Substitutions in a nanobody directed against glutaredoxin-1

Target, glutaredoxin-1: MAQEFVTARIKGDKVVVFLKPLCPYCVMAKDVLSKYGFKSGHLEFIDITGRDDMSEIQDYLNKITGERTVPRVFIGKKCVGGGSDVKALDKSGKLEGMLKSIGSLQ

Starting nanobody (the binder), numbered sequentially along the chain: EVQLVESGGGLVQPGRSLTLSCAASGFTFDNYISGWYRQAPGKQRELVAAIDSRIIFYADSVKGRFTISRDNAKNSIYLQMNSLRPEDTALYYCARHVGTDHFDILVWGQGTQVTVSS

The predicted pose of the binder on its target:
């Protein structure tokens, strides 16, 4: 159930963020990513708050990424980390190129 | 038992300032993330500002006008609100993240009302 939920949403040409909307680091990741002009449907924020399977989803994310924390940010099929990691990629100037390379930007 | 008590709200004119306080009991503000949230009538609760041991975060709508701070000796966090606008009208809550996975459990206060109107 949790594995299918997570794997069904991760695609090679989109950015997917598993988050809890009130988490400050999740808001940070959302703010950074929202600066870019994504193609429709190529940036997706998945709110796991209050789901019956929330703990199982976080357990599965931990299994595949090494971290149980939110946000978990996938650029294509690779997890780039959490909110601090996305901000660092943006600050270093690497983020835009990564987003372009997967075909997610307009 | 963990409790958060907000204070300092009120009715103020646009352009004025207020300082909100949040006192904690039953725990210390140490290395855990804490923050101020607000809920305007008919809207969802939103993050305003957050602080932990390393970083301070502000929502774009309040950057440059609001300042969050922490006083560990008084076990309190504060929100200095300058240049208040009518759209800042809301019930303001302080909150603390508790748990091992960065944002699993959030303890809320009861809220303090801020009303900005002429």
């Amino acid at each position: 159930m949790a594995q299918e939920f997570v794997t069904a949403r991760i695609k090679g040409d989109k950015v997917v963020v598993f988050l809890k909307p009130l988490c400050p680091y999740c808001v940070m990741a959302k703010d950074v990513l929202s600066k870019y002009g994504f193609k429709s449907g190529h940036l997706e924020f998945i709110d796991i708050t209050g789901r019956d399977d929330m703990s199982e989803i976080q357990d599965y994310l931990n299994k595949i990424t090494g971290e149980r924390t939110v946000p978990r940010v996938f650029i294509g099929k690779k997890c780039v980390g959490g909110g601090s990691d996305v901000k660092a990629l943006d600050k270093s100037g690497k983020l835009e190129g990564m987003l372009k390379s997967i075909g997610s930007l307009q | 038992e963990v409790q958060l008590v907000e204070s300092g709200g009120g009715l103020v004119q646009p352009g004025r300032s207020l300082t909100l306080s949040c006192a904690a009991s039953g725990f210390t503000f140490d290395n855990y993330i804490s923050g101020w949230y607000r809920q305007a009538p008919g809207k969802q609760r939103e993050l305003v500002a957050a602080i932990d041991s390393r970083i301070i975060f502000y929502a774009d709508s309040v950057k440059g006008r609001f300042t969050i701070s922490r006083d560990n000796a008084k076990n309190s966090i504060y929100l200095q609100m300058n240049s208040l606008r009518p759209e800042d009208t809301a019930l303001y809550y302080c909150a603390r993240h508790v748990g091992t996975d960065h944002f699993d459990i959030l303890v809320w206060g009861q809220g303090t009302q801020v009303t900005v109107s002429s």

All structures and binding effects described here are computed estimates that would have to be confirmed by experiment.

Trial 1. The model suggests that R54I/I55L/F57D/D104S leaves affinity far lower than that of the starting design, which remains the incumbent. Originally, binder R54 hydrogen-bonds to target Y25 and binder I55 rests against it, while binder F57 covers target V27 and M28 and binder D104 forms a salt bridge with target K20. The variant cannot be placed reliably on the target, and this trial alone cannot apportion the loss.

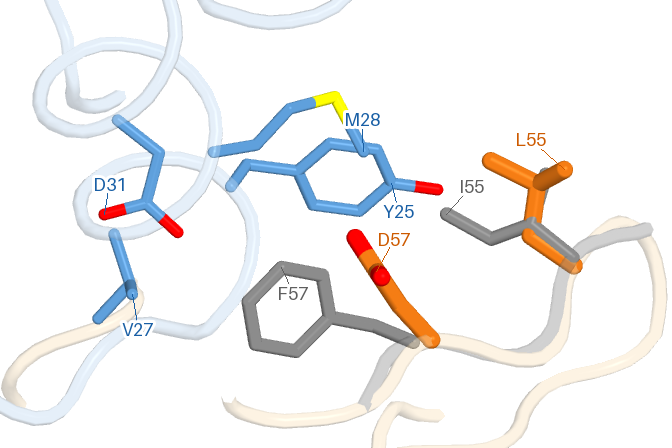
F57D/I55L laid onto the earlier design's pose near target Y25, V27, M28 and D31, with old side chains gray, new ones orange and target residues blue. In every panel, a dashed line is a polar contact in that particular model; the discussion ignores those that don't recur across predictions.

Trial 2. H102L/F103E is predicted to render the binder less potent at binding the target. In the incumbent's CDR3, F103 lies against target K20, L22, C23 and P24, and its backbone hydrogen-bonds to K20. Glutamate loses that bond and the nonpolar contacts with L22 and P24, reaching instead to target T69 and the backbone of V70. Binder residue 102 shifts from target T69 to Y25. A charge may suit this largely nonpolar patch poorly, but either substitution could be responsible.

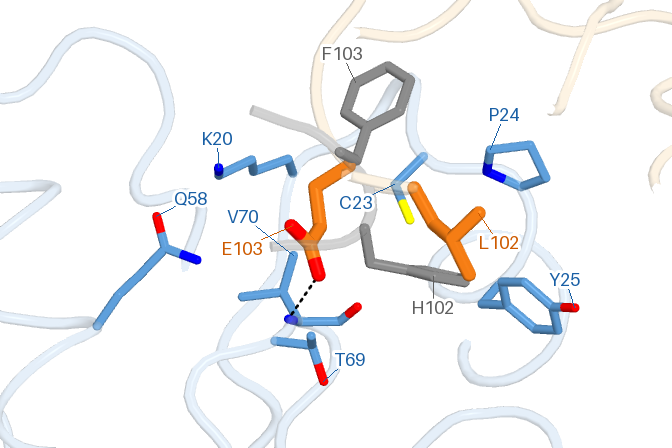
H102L/F103E with target K20, C23, P24, Y25, T69 and V70.

Trial 3. Bearing F103M, the binder is expected to bind with about unchanged strength, and the incumbent stays. Methionine only grazes target K20, giving up the ring's broad contact, while binder L106 settles against target L22. That new hydrophobic contact may offset the loss.

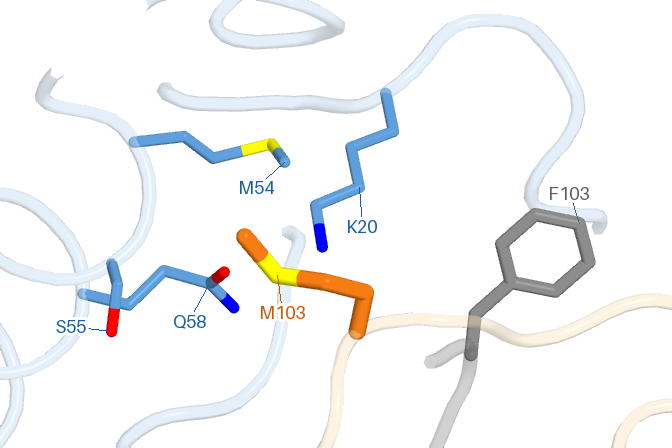
F103M, with the old binder laid onto the new pose, beside target K20, M54, S55 and Q58.

Trial 4. Given D101H/F103Y, the model would expect essentially unaltered binding, and neither substitution is kept. Binder D101 forms a salt bridge with target R68, which histidine merely brushes. Tyrosine at binder position 103 leans on target C23 and Y25 and lacks the backbone bond to K20. The salt bridge appears dispensable, at least in this combination.

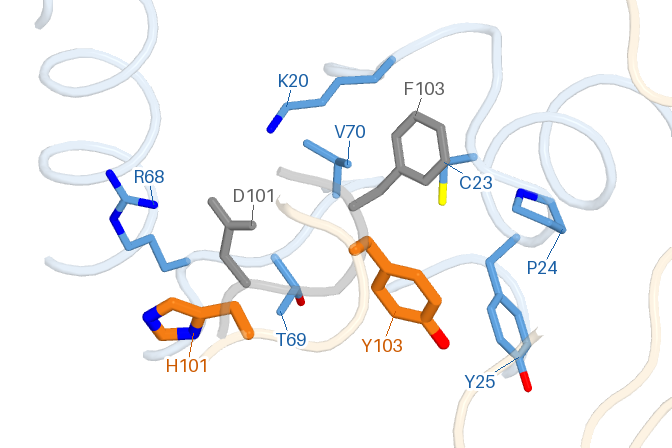
D101H/F103Y with target K20, C23, P24, Y25 and R68.

Trial 5. The binder bearing F57D is predicted to engage the target far less tightly than the incumbent does. Phenylalanine at this CDR2 position covers V27 and M28 on a target helix, whereas the aspartate variant has no dependable modelled placement. A short, charged side chain probably cannot pay for shedding water against these nonpolar residues. This substitution alone could account for the outcome of trial 1.

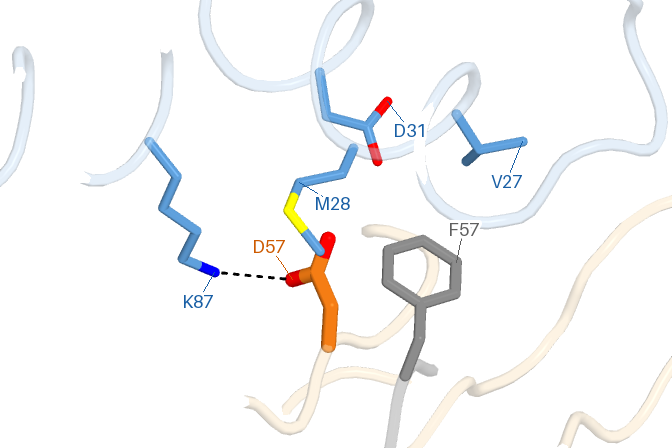
F57D with target V27, M28, D31 and K87.

Trial 6. The model suggests that F103R leaves affinity about where it was, so the incumbent stands. Arginine lies along target C23 and Y25 in place of phenylalanine's spread from K20 to P24, and binder F57 loses touch with target M28. Its long aliphatic stem and flat head may partly stand in for a ring.

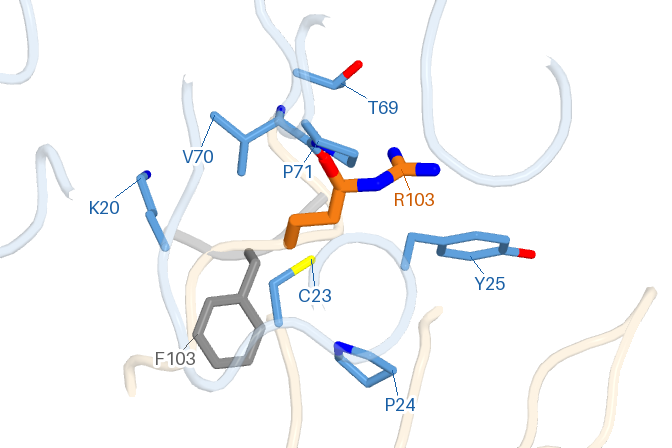
F103R with target K20, C23, P24 and Y25.

Trial 7. F57I renders the binder more potent in predicted binding, and the variant becomes the incumbent. Where phenylalanine meets target V27 and M28, isoleucine meets P24, Y25 and M28. The smaller, branched side chain stays hydrophobic and seems to fit the start of this helix better.

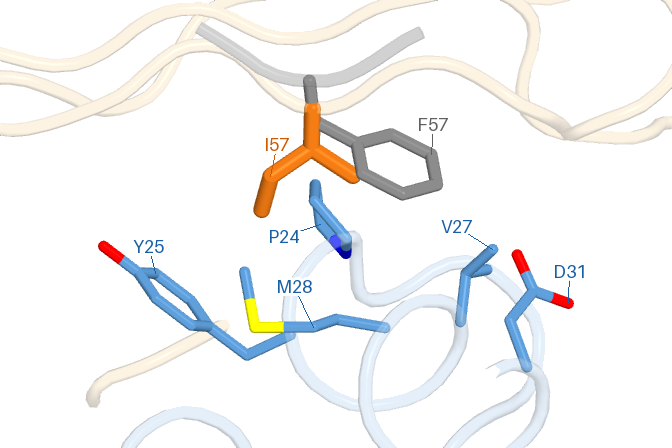
F57I with target P24, Y25, V27, M28 and D31.

Trial 8. Bearing I33F/I57F, the binder is modelled to bind less strongly. In CDR1, binder I33 only skims target P24 and Y25, while phenylalanine presses on P24. Binder residue 57 returns to target V27 and M28, abandoning P24 and Y25. Undoing trial 7 could explain the decline, so the effect of I33F itself is uncertain.

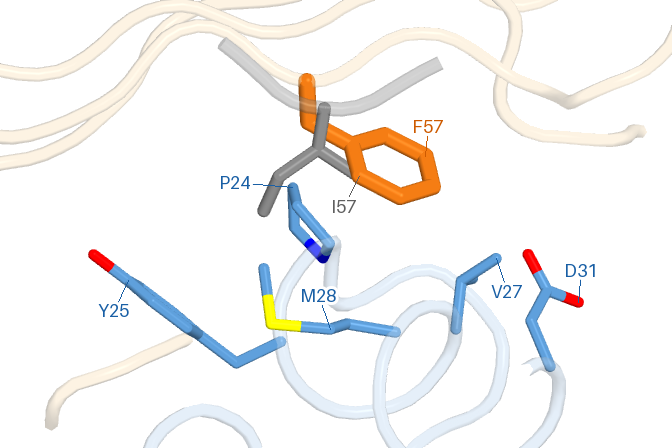
I57F with target P24, Y25, V27, M28 and D31.

Trial 9. Given I55Y/H102G, the model would expect improved binding, and both substitutions are carried forward. Tyrosine at binder position 55 keeps isoleucine's contact with target Y25 and extends to M28 and S84. Glycine at 102 gives up histidine's packing against target T69, lying lightly by Q58, R68 and T69. Binder I57 also reaches target V27, and binder K63 forms a salt bridge with target D31. Wider coverage, a more pliable CDR3, or both may underlie the gain.

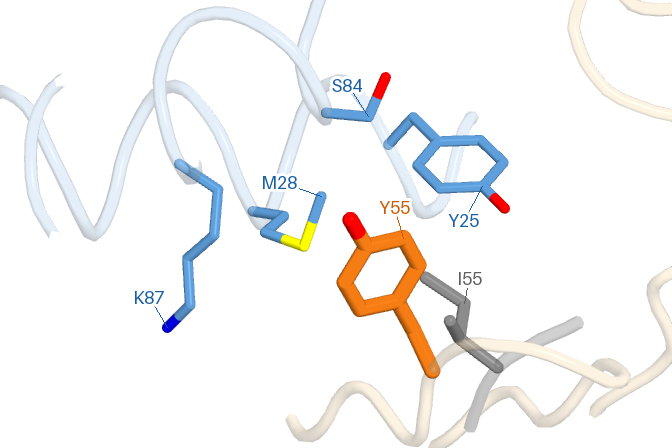
I55Y with target Y25, M28, S84 and K87.

Trial 10. The binder bearing I33L/I105K is computed to engage the target about as tightly as the incumbent, which is retained. Leucine preserves isoleucine's contacts with target P24 and Y25, while lysine loses only a glancing contact with target L22. Binder G102 gains a backbone hydrogen bond to target Q58, and binder D104 a salt bridge with target R68, without evident net benefit.

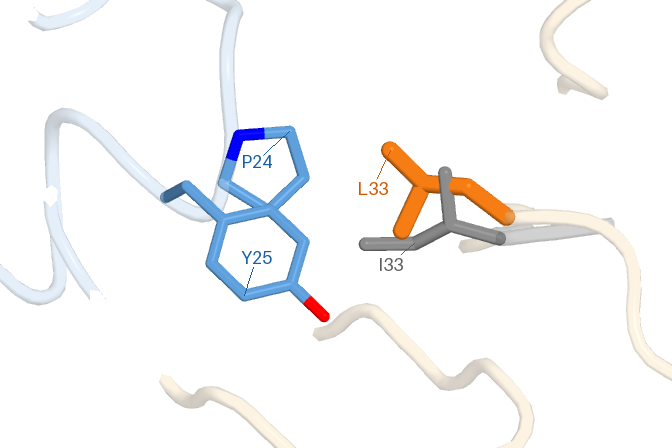
I33L with target P24 and Y25.

Trial 11. The model suggests that D30R/I33L/S53R/Y55I leaves affinity higher than before, making this the incumbent. Binder residue 33 keeps target P24 but loses Y25, and residue 55 withdraws to target Y25 alone. Binder D52 now nestles against target Y25, binder D60 meets target D31, and the binder's G102 backbone bonds to target Q58, although the contacts that binder I57 and K63 gained in trial 9 disappear. Binder positions 30 and 53 make no lasting contact before or after. Their added positive charge might act at a distance, but the contacts do not clearly explain the gain.

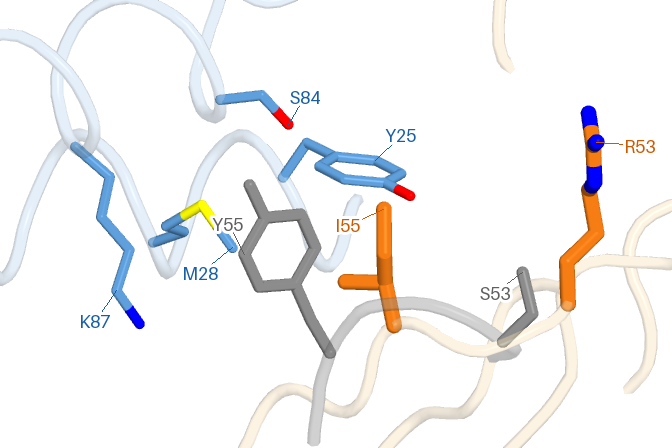
S53R/Y55I with target Y25, M28, S84 and K87.

Trial 12. L33V/D101P/G102Y/F103I is predicted to render the binder less potent. The backbone hydrogen bonds from binder residues 102 and 103 to target K20 vanish, as does that from 102 to target Q58. Tyrosine takes over from binder D101 against target R68, proline and valine scarcely reach target T69 and P24, respectively, and isoleucine finds no steady partner. A reshaped CDR3 is a plausible cause, though no substitution is isolated.

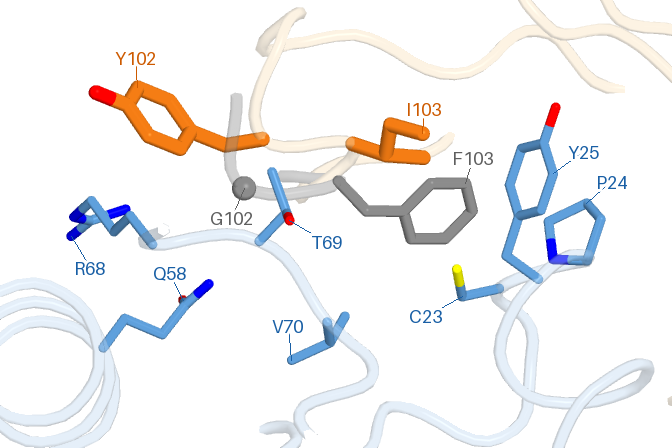
G102Y/F103I with target C23, P24, Q58, R68 and T69.

Trial 13. Bearing D52W, the binder is expected to bind much less strongly. Aspartate at this CDR2 position both hydrogen-bonds to target Y25 and sits against it, whereas tryptophan hardly meets it. Backbone bonds from binder G102 to target Q58 and from binder F103 to target K20 also go. The bulky ring probably both removes a polar anchor and displaces the wider interface.

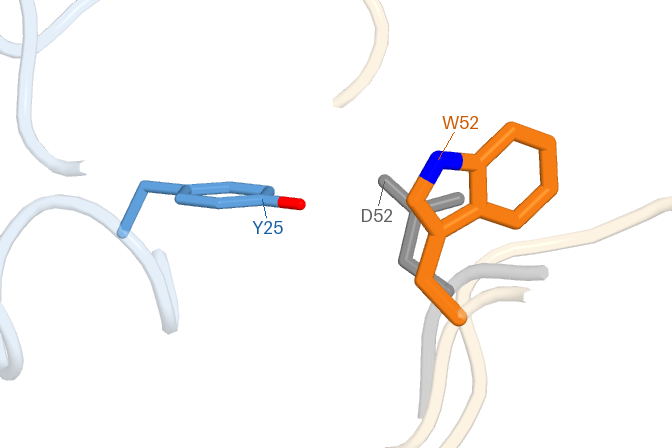
D52W with target Y25.

Trial 14. Given D52Y/I57R/Y58R/F103L, the model would expect greatly diminished binding. No trustworthy arrangement of the complex emerges, so the new contacts are unknown. In the incumbent, binder D52, I57 and F103 together hold target L22 through Y25, while binder Y58 only brushes target D31. Bulk at 52 and charge at 57 are likely causes, by analogy with trials 13 and 5.

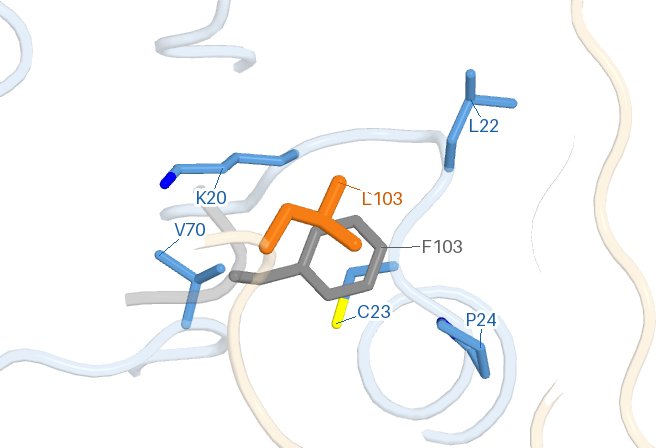
F103L with target K20, L22, C23, P24 and V70.

Trial 15. The binder bearing G102S is predicted to engage the target less tightly than the incumbent does. Glycine's backbone hydrogen-bonds to target K20 and Q58, whereas serine makes only faint contact with Q58, R68 and T69. Binder L106 also leaves target L22. Even a small side chain may hinder the loop shape that these bonds require.

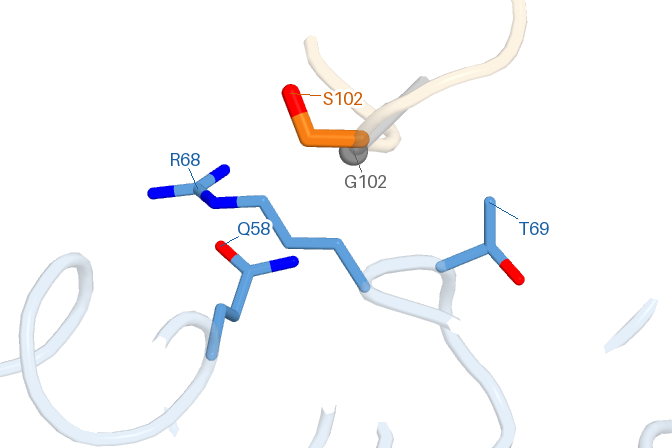
G102S with target Q58, R68 and T69.

Trial 16. The model suggests that D104E leaves affinity lower than before. Glutamate keeps the charge but loses aspartate's salt bridge with target K20. Binder G102 also loses its bonds to target K20 and Q58, and binder L106 parts from target L22. Side-chain length thus appears to matter here, perhaps because aspartate helps position the whole loop.

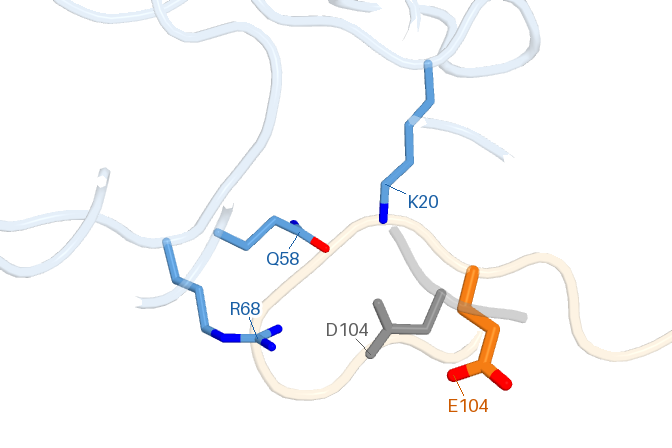
D104E with target K20, Q58 and R68.

The best design is that of trial 11, which carries D30R/I33L/S53R/F57I/H102G relative to the start. It has a confidently modelled interface and is predicted to bind far more strongly than the starting nanobody.

Final sequence: EVQLVESGGGLVQPGRSLTLSCAASGFTFRNYLSGWYRQAPGKQRELVAAIDRRIIIYADSVKGRFTISRDNAKNSIYLQMNSLRPEDTALYYCARHVGTDGFDILVWGQGTQVTVSS

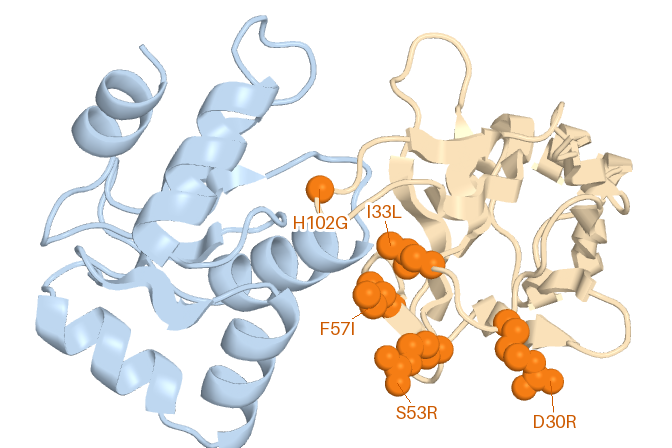
The final complex, with the target pale blue, the binder pale orange and side chains that differ from the start as orange spheres.

The predictions favor a binder that covers target L22, P24, Y25, V27 and M28 with mostly nonpolar side chains. Binder Y37, F103, L106 and W108 surround target L22, while binder L33, L47, A50, I55 and I57 line the adjoining helix. Isoleucine is preferred to phenylalanine at binder position 57, and a small hydrogen-bonding aspartate at 52 suits target Y25. In CDR3, the predictions favor glycine at 102, whose backbone reaches target K20 and Q58, and aspartate at 104 to pair with K20. Binder position 103 is more forgiving, accepting methionine or arginine in the starting design. The changes to avoid, on these predictions, are an acidic side chain at 57, a bulky ring at 52, and even modest enlargement of the glycine at 102 or the aspartate at 104.